User: I want to understand what makes a minibinder better against the recombinase zinc beta ribbon domain-containing protein from Micromonosporaceae. The sequences are below.
Target: MGIMVTAQPRGSRSDPYFLRGLLYCGERRLVPVYSARSARYYACPNLRCRRLLVLAEEIEQLVWGRYVQLNADAADTVSRDRRRDALLTVLQGVRIGASLNDLDFSWRD
Starting binder: QIVLSPRAERRFERVLRSYEENGEGEPPDEEGADDFLLALFARSAEDDPELEAILREAPSPEEFVDQGLRLLQ

Predicted starting complex, target first:
């Protein structure tokens, strides 16, 4: 018996950018930066934004940490590649304010 | 000195438009990954004096992107 390995496209559950489409700076969505660089980023397309890039691992840890605080039992069983699915059940988006200490979470009803 | 190719600009605009319309966008292909950062930084340099200085002085597009990333970290 062989095991068939299927390639997983970008934008799938294997995509490491599990906050894609969920992060905002003002009215603009942040865009995942798919590059060969070692660090991952979400980018603000607003040319007047002093932040421009947000370290993906940092914002992802902050948002996931908040999910865990509010949903500890459910979070215990969520593997990393399923985090986006879990977040989408409860989260509409996150607005980043003046700094990463200033996150405004929009939860689903 | 550093000038975006029309191909790089079109790719950048396509990615941004996709994200604005549906929230998940089409990622750039492997050959175009750094073209997105280049376009983003070059466009942002129009309003950011520190990025503008880097754009003016960088010897190559690759160095401009590298210096831009260091600046924003």
């Amino acid at each position: 018996m062989g095991i068939m390995v299927t390639a997983q496209p970008r934008g799938s559950r294997s995509d490491p950018y599990f906050l894609r489409g969920l992060l905002y700076c003002g009215e603009r969505r942040l865009v995942p930066v798919y590059s060969a660089r070692s660090a991952r980023y979400y980018a603000c397309p607003n040319l007047r934004c002093r932040r421009l890039l947000v370290l993906a691992e940092e914002i992802e840890q902050l948002v996931w940490g908040r999910y865990v605080q509010l949903n500890a039992d459910a979070a215990d069983t969520v593997s990393r590649d399923r985090r986006r699915d879990a977040l989408l059940t409860v989260l509409q988006g996150v607005r980043i304010g003046a700094s990463l200490n200033d996150l405004d979470f929009s939860w689903r009803d | 000195q550093i000038v975006l190719s029309p191909r790089a600009e079109r790719r950048f605009e396509r990615v941004l438009r996709s994200y604005e319309e549906n929230g998940e966008g089409e990622p750039p292909d492997e050959e175009g990954a750094d073209d997105f950062l280049l376009a983003l930084f070059a466009r942002s340099a129009e309003d950011d004096p520190e990025l503008e200085a880097i754009l003016r002085e960088a010897p190559s597009p690759e160095e401009f992107v590298d210096q831009g990333l260091r600046l924003l970290q």
How does the starting design sit?

Model: Mostly through its first two helices and the loop between them. On helix 1, the binder's Tyr19 lies against the target's Val31 and Pro32. In the loop, Glu24 forms salt bridges with the target's Arg20 and Arg84, while Pro27 and Pro28 rest on Tyr34. On helix 2, Phe36 and Leu37 cover the target's Val31 and Val33, Phe41 covers Leu52 and Leu53, and Asp34 pairs with Arg37. Helix 4 adds Asp66, also paired with Arg37, and Leu69 on Tyr41. These structures, and every outcome we discuss, are computed by a model, not measured in a laboratory. Each step modifies the running best, and only a predicted improvement is carried forward.

User: Take A33P + F41Q, both on helix 2. Does the variant hold on to the target more tightly?

Model: Seemingly not; its predicted grip loosens. Ala33 sits on the target's Ser35 and Phe41 on Leu52 and Leu53, but neither replacement gets a reliable placement. Gln is polar where Phe offers a nonpolar ring, and Pro tends to disturb helices, so either could contribute. The starting design remains the running best.

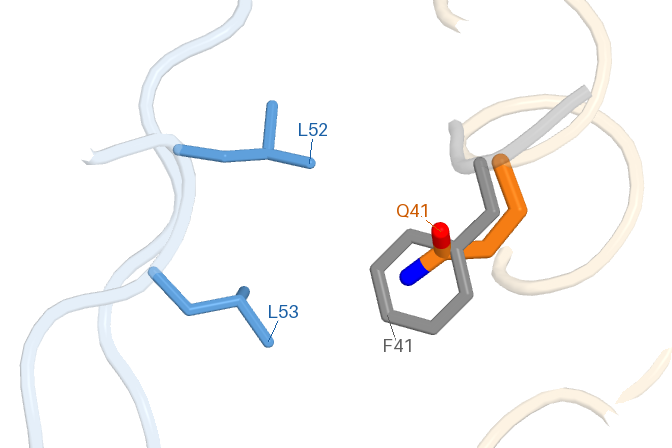
F41Q, with the target's Leu52 and Leu53 in blue, the old side chain in gray and the new one in orange. Dashes in these pictures mark polar contacts in a single prediction; the text goes by what most predictions agree on, which may be fewer bonds.

User: Next, P28V in the loop before helix 2. In which direction does it push binding?

Model: Upward, the model predicts. Pro28 rests on the target's Tyr34; Val28 instead forms backbone-to-backbone hydrogen bonds with Pro32 and Tyr34 and covers Val33. A likely reason is that Val, unlike Pro, has a backbone NH free to hydrogen-bond. Some neighboring contacts are lost, including Leu40 on Leu52. P28V joins the running best.

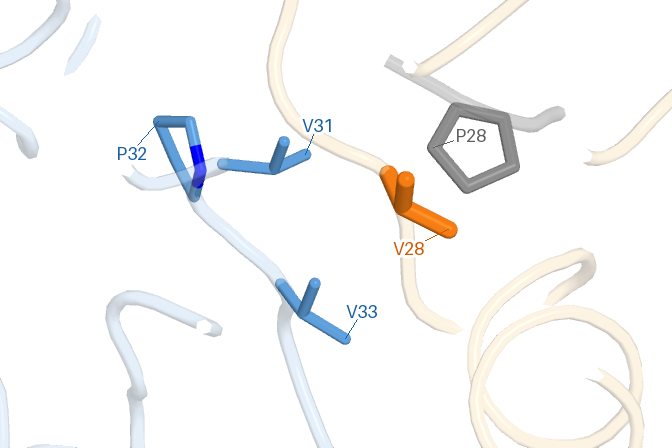
P28V beside the target's Val31, Pro32 and Val33.

User: On that design, D29N + E62Q removes two negative charges, one in the loop and one on helix 4. Pick the right word for the variant's binding: stronger or weaker?

Model: Neither; it's predicted to be about equal. Residue 29 only grazes the target's Tyr34, and residue 62 only grazes Arg37, before and after. With so little contact at stake, the small effect is unsurprising. The running best stays.

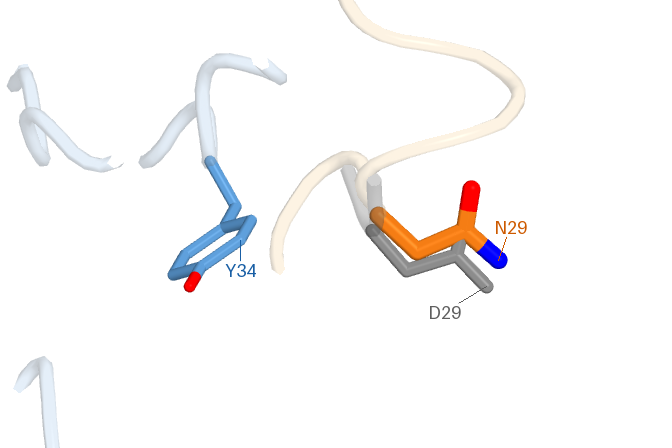
D29N near the target's Tyr34.

User: What about F41K + L51I, on helices 2 and 3? Could you give me your best estimate of whether it strengthens, weakens or preserves binding?

Model: Weakens it, and by a lot, by this computed estimate. Phe41 covers the target's Leu53, while Leu51 only brushes Leu52. Neither new side chain is placed with confidence. Lys puts a positive charge where a nonpolar ring was, which probably hurts, though the two mutations aren't separated. Neither is kept.

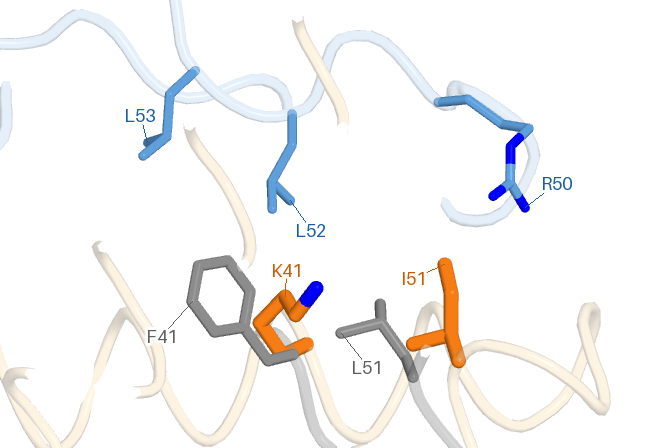
F41K + L51I near the target's Arg50, Leu52 and Leu53.

User: Now Y19F + F36D, on helices 1 and 2. Is the variant predicted to bind the target more strongly?

Model: No, it appears to bind far more weakly. Tyr19 covers the target's Val31 and Pro32; Phe36 covers Val31 and Val33. The model finds no trustworthy position for either replacement. A charged Asp among valines is a plausible cause, but the step can't say how much Y19F adds. The running best is unchanged.

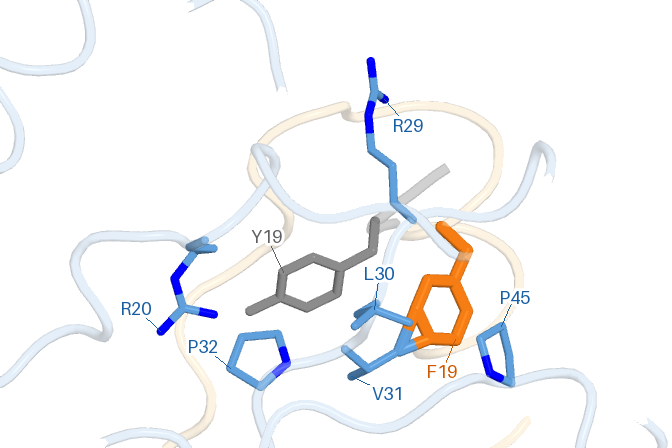
Y19F, with the target's Arg20, Arg29, Leu30, Val31, Pro32 and Pro45.

User: Consider V28D + D66K, in the loop and on helix 4. Does this variant hold on more tightly?

Model: Seemingly not; its predicted grip loosens greatly. Val28 has its backbone pairing with the target's Pro32 and Tyr34 and its contact with Val33, while Asp66 has a salt bridge with Arg37. Neither new residue is confidently placed. Lys66 would bring positive charge toward a positive Arg, and Asp28 would put charge beside Val33; either may matter. Val28 and Asp66 stay.

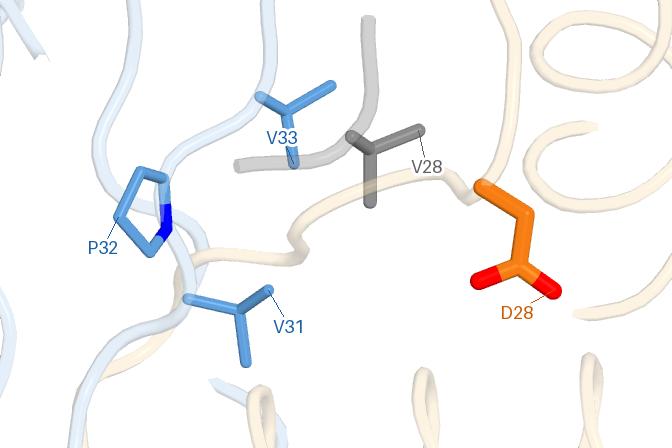
V28D beside the target's Val31, Pro32 and Val33.

User: E24G + E62R changes the loop and helix 4. In which direction does it push binding?

Model: Nowhere; it's predicted to stay put. Glu24 loses its salt bridges with the target's Arg20 and Arg84, leaving Gly24 merely close to Arg20 and Gly21. Arg62 now sits near the target's Arg37, a like charge. Both changes look unfavorable, so the contacts don't explain the steady result. The running best stays.

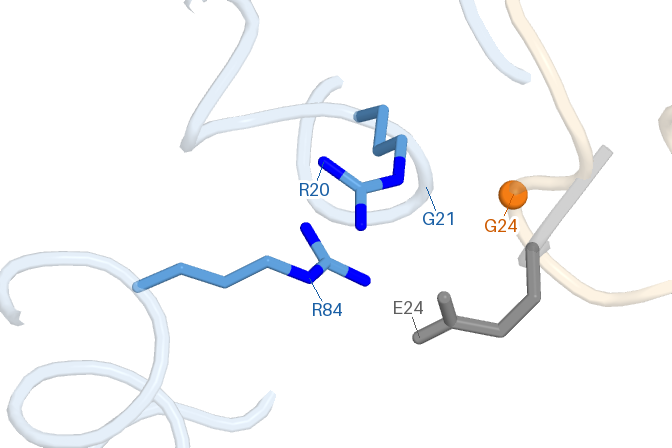
E24G near the target's Arg20, Gly21 and Arg84.

User: S44A is a single mutation on helix 2. Stronger or weaker?

Model: Neither; about equal, as predicted. Ser44 lies at the edge of the target's Leu47 and Leu52, and Ala44 makes a fuller contact with Leu52. Ala is less polar, which suits a leucine, but the gain seems too small to shift the outcome. It isn't carried forward.

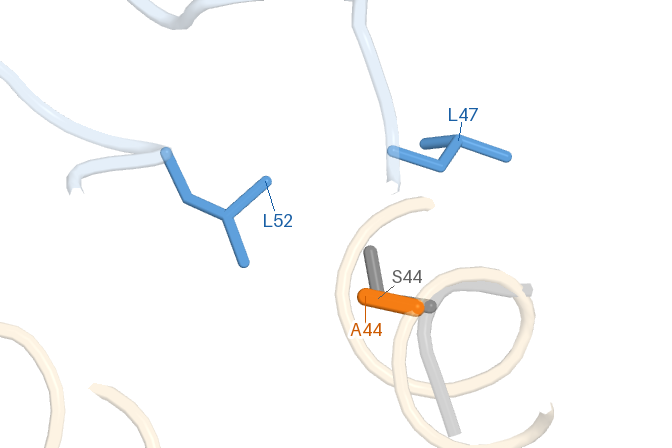
S44A beside the target's Leu47 and Leu52.

User: Then S44A + D48N, which adds a change in the loop after helix 2. Does it strengthen, weaken or preserve binding, by your best estimate?

Model: Strengthens it, by this computed estimate. Ala44 again settles on the target's Leu52, and residue 48 goes from no steady contact to lying near Arg50. Since S44A alone is neutral, the gain depends on D48N, alone or in combination. Losing a negative charge near an Arg doesn't obviously help, so the cause remains unclear. Both mutations join the running best.

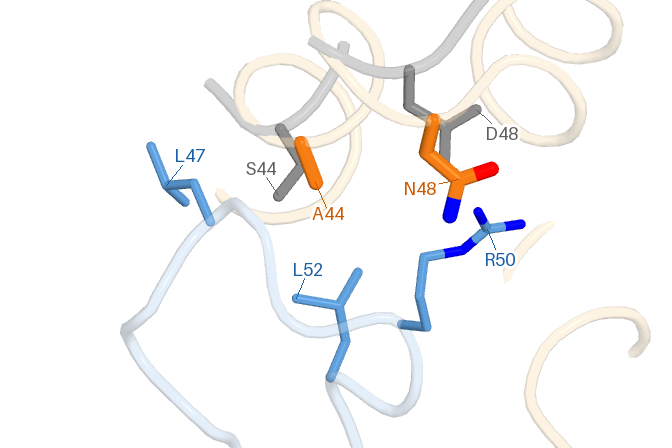
S44A + D48N near the target's Leu47, Arg50 and Leu52.

User: From there, P27I + E46A, in the loop and on helix 2. Is it predicted to bind more strongly?

Model: Yes, it appears to bind far more strongly. Pro27 touches the target's Tyr17, Pro32 and Tyr34; Ile27 touches Asp15, Tyr17, Arg20 and Pro32. Tyr19 also gains contacts with Arg20 and Gly21, plus a hydrogen bond from its backbone to Arg29. Residue 46 has no steady contact either way. Ile's larger nonpolar side chain may help, but the mutations come together. Both are carried forward.

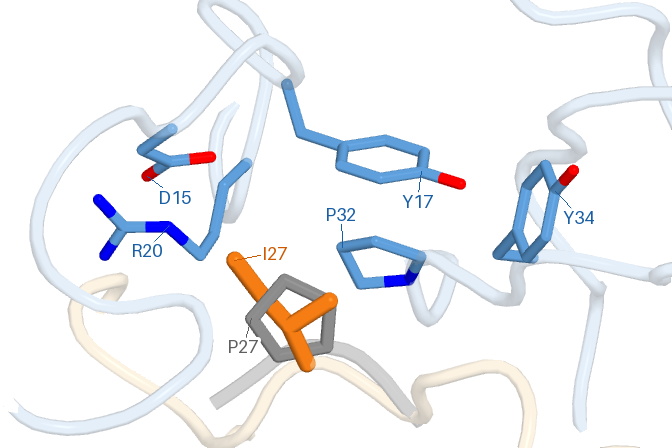
P27I among the target's Asp15, Tyr17, Arg20, Pro32 and Tyr34.

User: Try Y19F + V28D on this design. Does it hold on more tightly?

Model: Seemingly not; its predicted grip loosens greatly. Phe19 still covers the target's Arg29, Val31 and Pro32, but loses Arg20, Gly21 and the backbone hydrogen bond. Asp28 loses its backbone pairing and Val33, lying only near Arg10. Swapping a nonpolar side chain for a charged one at 28 is a likely contributor, though Y19F isn't isolated. Tyr19 and Val28 remain.

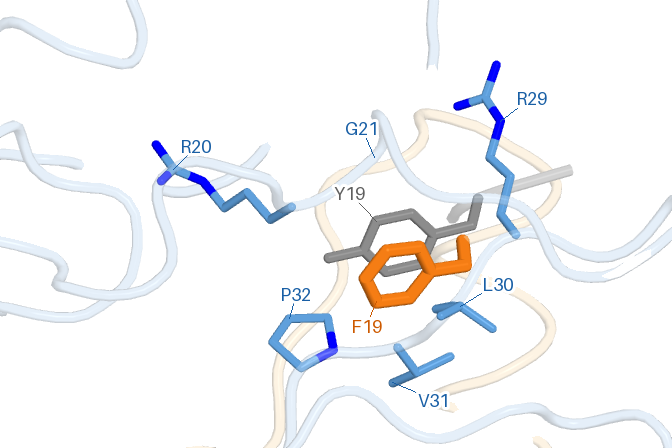
Y19F with the target's Arg20, Gly21, Arg29, Leu30, Val31 and Pro32.

User: D34H + R43E puts two changes on helix 2. Which way does binding go?

Model: Downward, and steeply, in the prediction. Asp34 holds a salt bridge with the target's Arg37, and Arg43 lies on Leu47. Neither His34 nor Glu43 is modelled with confidence. His can't supply Asp's negative charge to Arg37, which may be part of the loss. The running best stays.

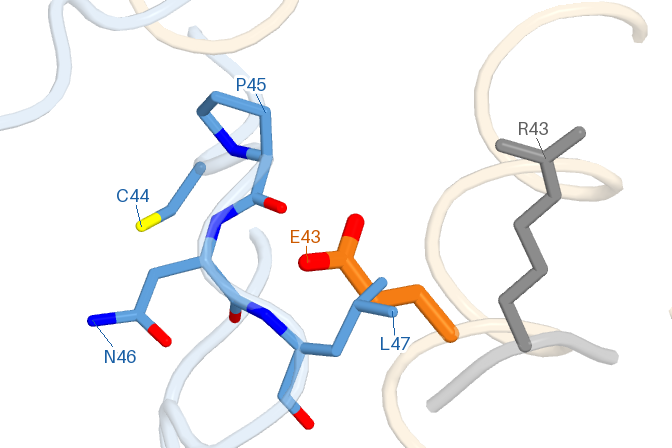
R43E near the target's Cys44, Pro45, Asn46 and Leu47.

User: E21K reverses a charge at the end of helix 1, in the loop. Stronger or weaker?

Model: Neither; about equal, the model suggests. Glu21 only skims the target's Arg29, and Lys21 has no steady contact. Elsewhere, the side chain of Glu20 gains a hydrogen bond to Arg29's backbone, and Val65 now touches Arg37. A residue this lightly engaged probably has little to lose. E21K isn't adopted.

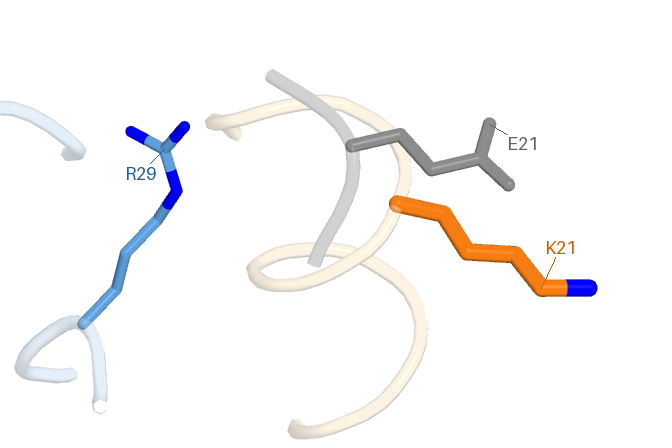
E21K near the target's Arg29.

User: How about D34N + F36W on helix 2: does it strengthen, weaken or preserve binding?

Model: Weakens it greatly, by this computed estimate. Asn34 loses the salt bridge with the target's Arg37 and only grazes Ala36. Trp36 keeps Val31 and Val33 and even adds Ala43. Asn has no charge to offer Arg37, a plausible cost, while Trp's extra bulk may also fit poorly. Asp34 and Phe36 stay.

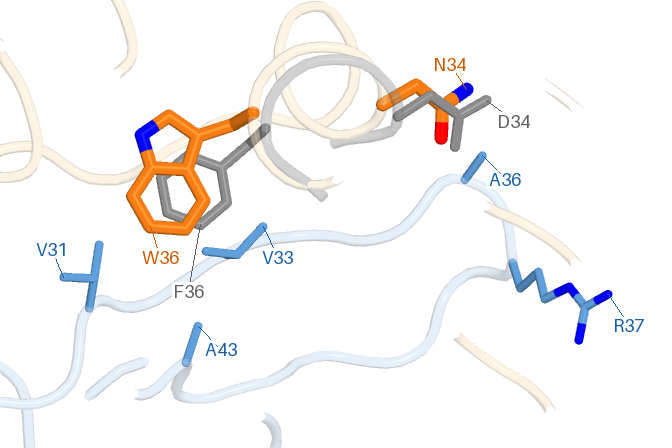
D34N + F36W with the target's Val31, Val33, Ala36, Arg37 and Ala43.

User: And E30F + F36M, also on helix 2? Is it predicted to bind more strongly?

Model: No, it appears to bind far more weakly. Glu30 touches the target's Tyr34 and Ala36, and Phe36 covers Val31 and Val33; both replacements lack a dependable placement. Met is nonpolar but has no aromatic ring, so hydrophobicity alone may not suffice at 36. E30F could equally be responsible. Neither is kept.

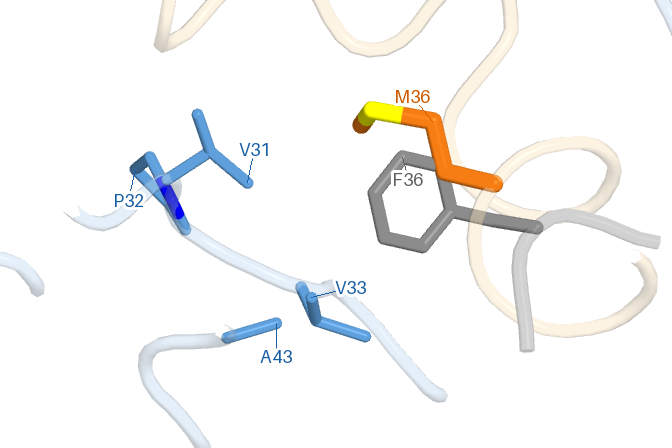
F36M near the target's Val31, Pro32, Val33 and Ala43.

User: G25W + D29L brings larger nonpolar side chains into the loop. Does it hold on more tightly?

Model: Seemingly not; its predicted grip loosens greatly. Gly25 barely meets the target's Arg20, and Asp29 only skirts Arg10 and Tyr34. The model can't place Trp25 or Leu29 reliably. Replacing Gly, which has no side chain, with bulky Trp may disrupt the loop. The running best stays.

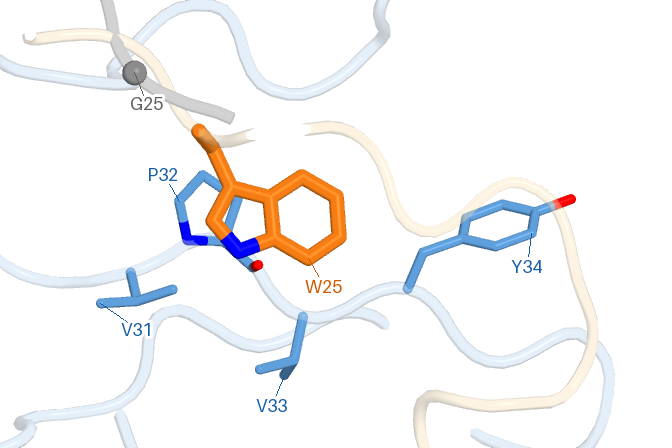
G25W with the target's Val31, Pro32, Val33 and Tyr34.

User: Consider A33L + F36E on helix 2. In which direction does it push binding?

Model: Downward, by a wide margin, in the prediction. Ala33 lightly touches the target's Val33, Tyr34 and Ser35, while Phe36 covers Val31 and Val33. Neither new side chain has a credible pose. Glu's charge is a poor match for valines, though Leu33's added size could contribute. Neither mutation is carried forward.

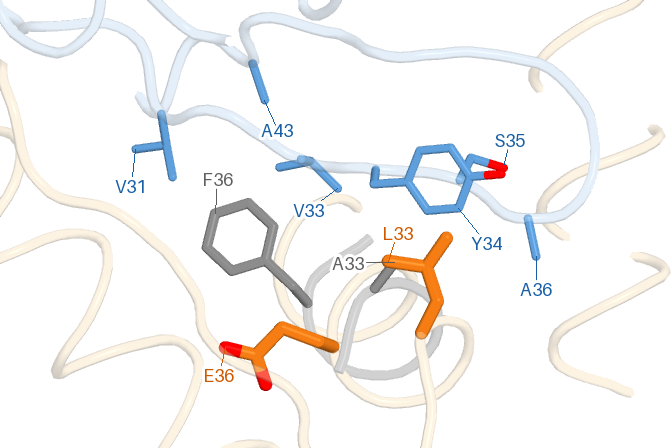
A33L + F36E near the target's Val31, Val33, Tyr34, Ser35, Ala36 and Ala43.

User: So which design is the overall best?

Model: The one carrying P27I, P28V, S44A, E46A and D48N. It is predicted to bind far better than the starting design, with a confidently modelled interface.
Final binder: QIVLSPRAERRFERVLRSYEENGEGEIVDEEGADDFLLALFARAAADNPELEAILREAPSPEEFVDQGLRLLQ

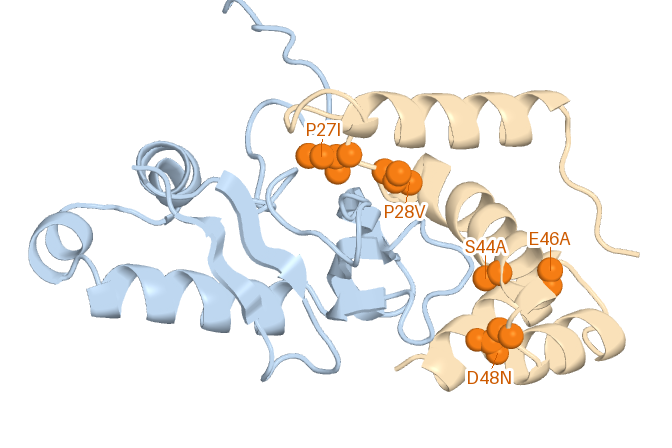
The whole final complex, with the target in pale blue, the binder in pale orange and the changed side chains as orange spheres.

User: What does this target want from a binder?

Model: The predictions favor a nonpolar surface framed by negative charge. Phe36 belongs over the target's Val31 and Val33: Asp, Glu, Met and Trp all coincide with large losses, though always beside another mutation. Phe41 should likewise stay nonpolar near Leu53, since steps with Gln or Lys fare worse. Tyr19 looks worth keeping, but Phe is never tested there alone.

In the loop, Val28 is the clearest lesson, because P28V improves the prediction by itself; Asp there accompanies large losses. Ile27 looks favorable, with E46A sharing the credit. Asp34 and Asp66 suit the target's Arg37, so avoid removing or reversing those charges, with the caution that each was changed alongside something else. Ala44 is acceptable alone and helpful with Asn48.

Residues 21 and 62 tolerate change, as does 29 when Asn replaces Asp. Glu24's salt bridges look attractive, yet losing them alongside E62R costs nothing in the prediction. Be wary of bulk at 25 and 29 together. Whether any of these designs really binds remains unknown.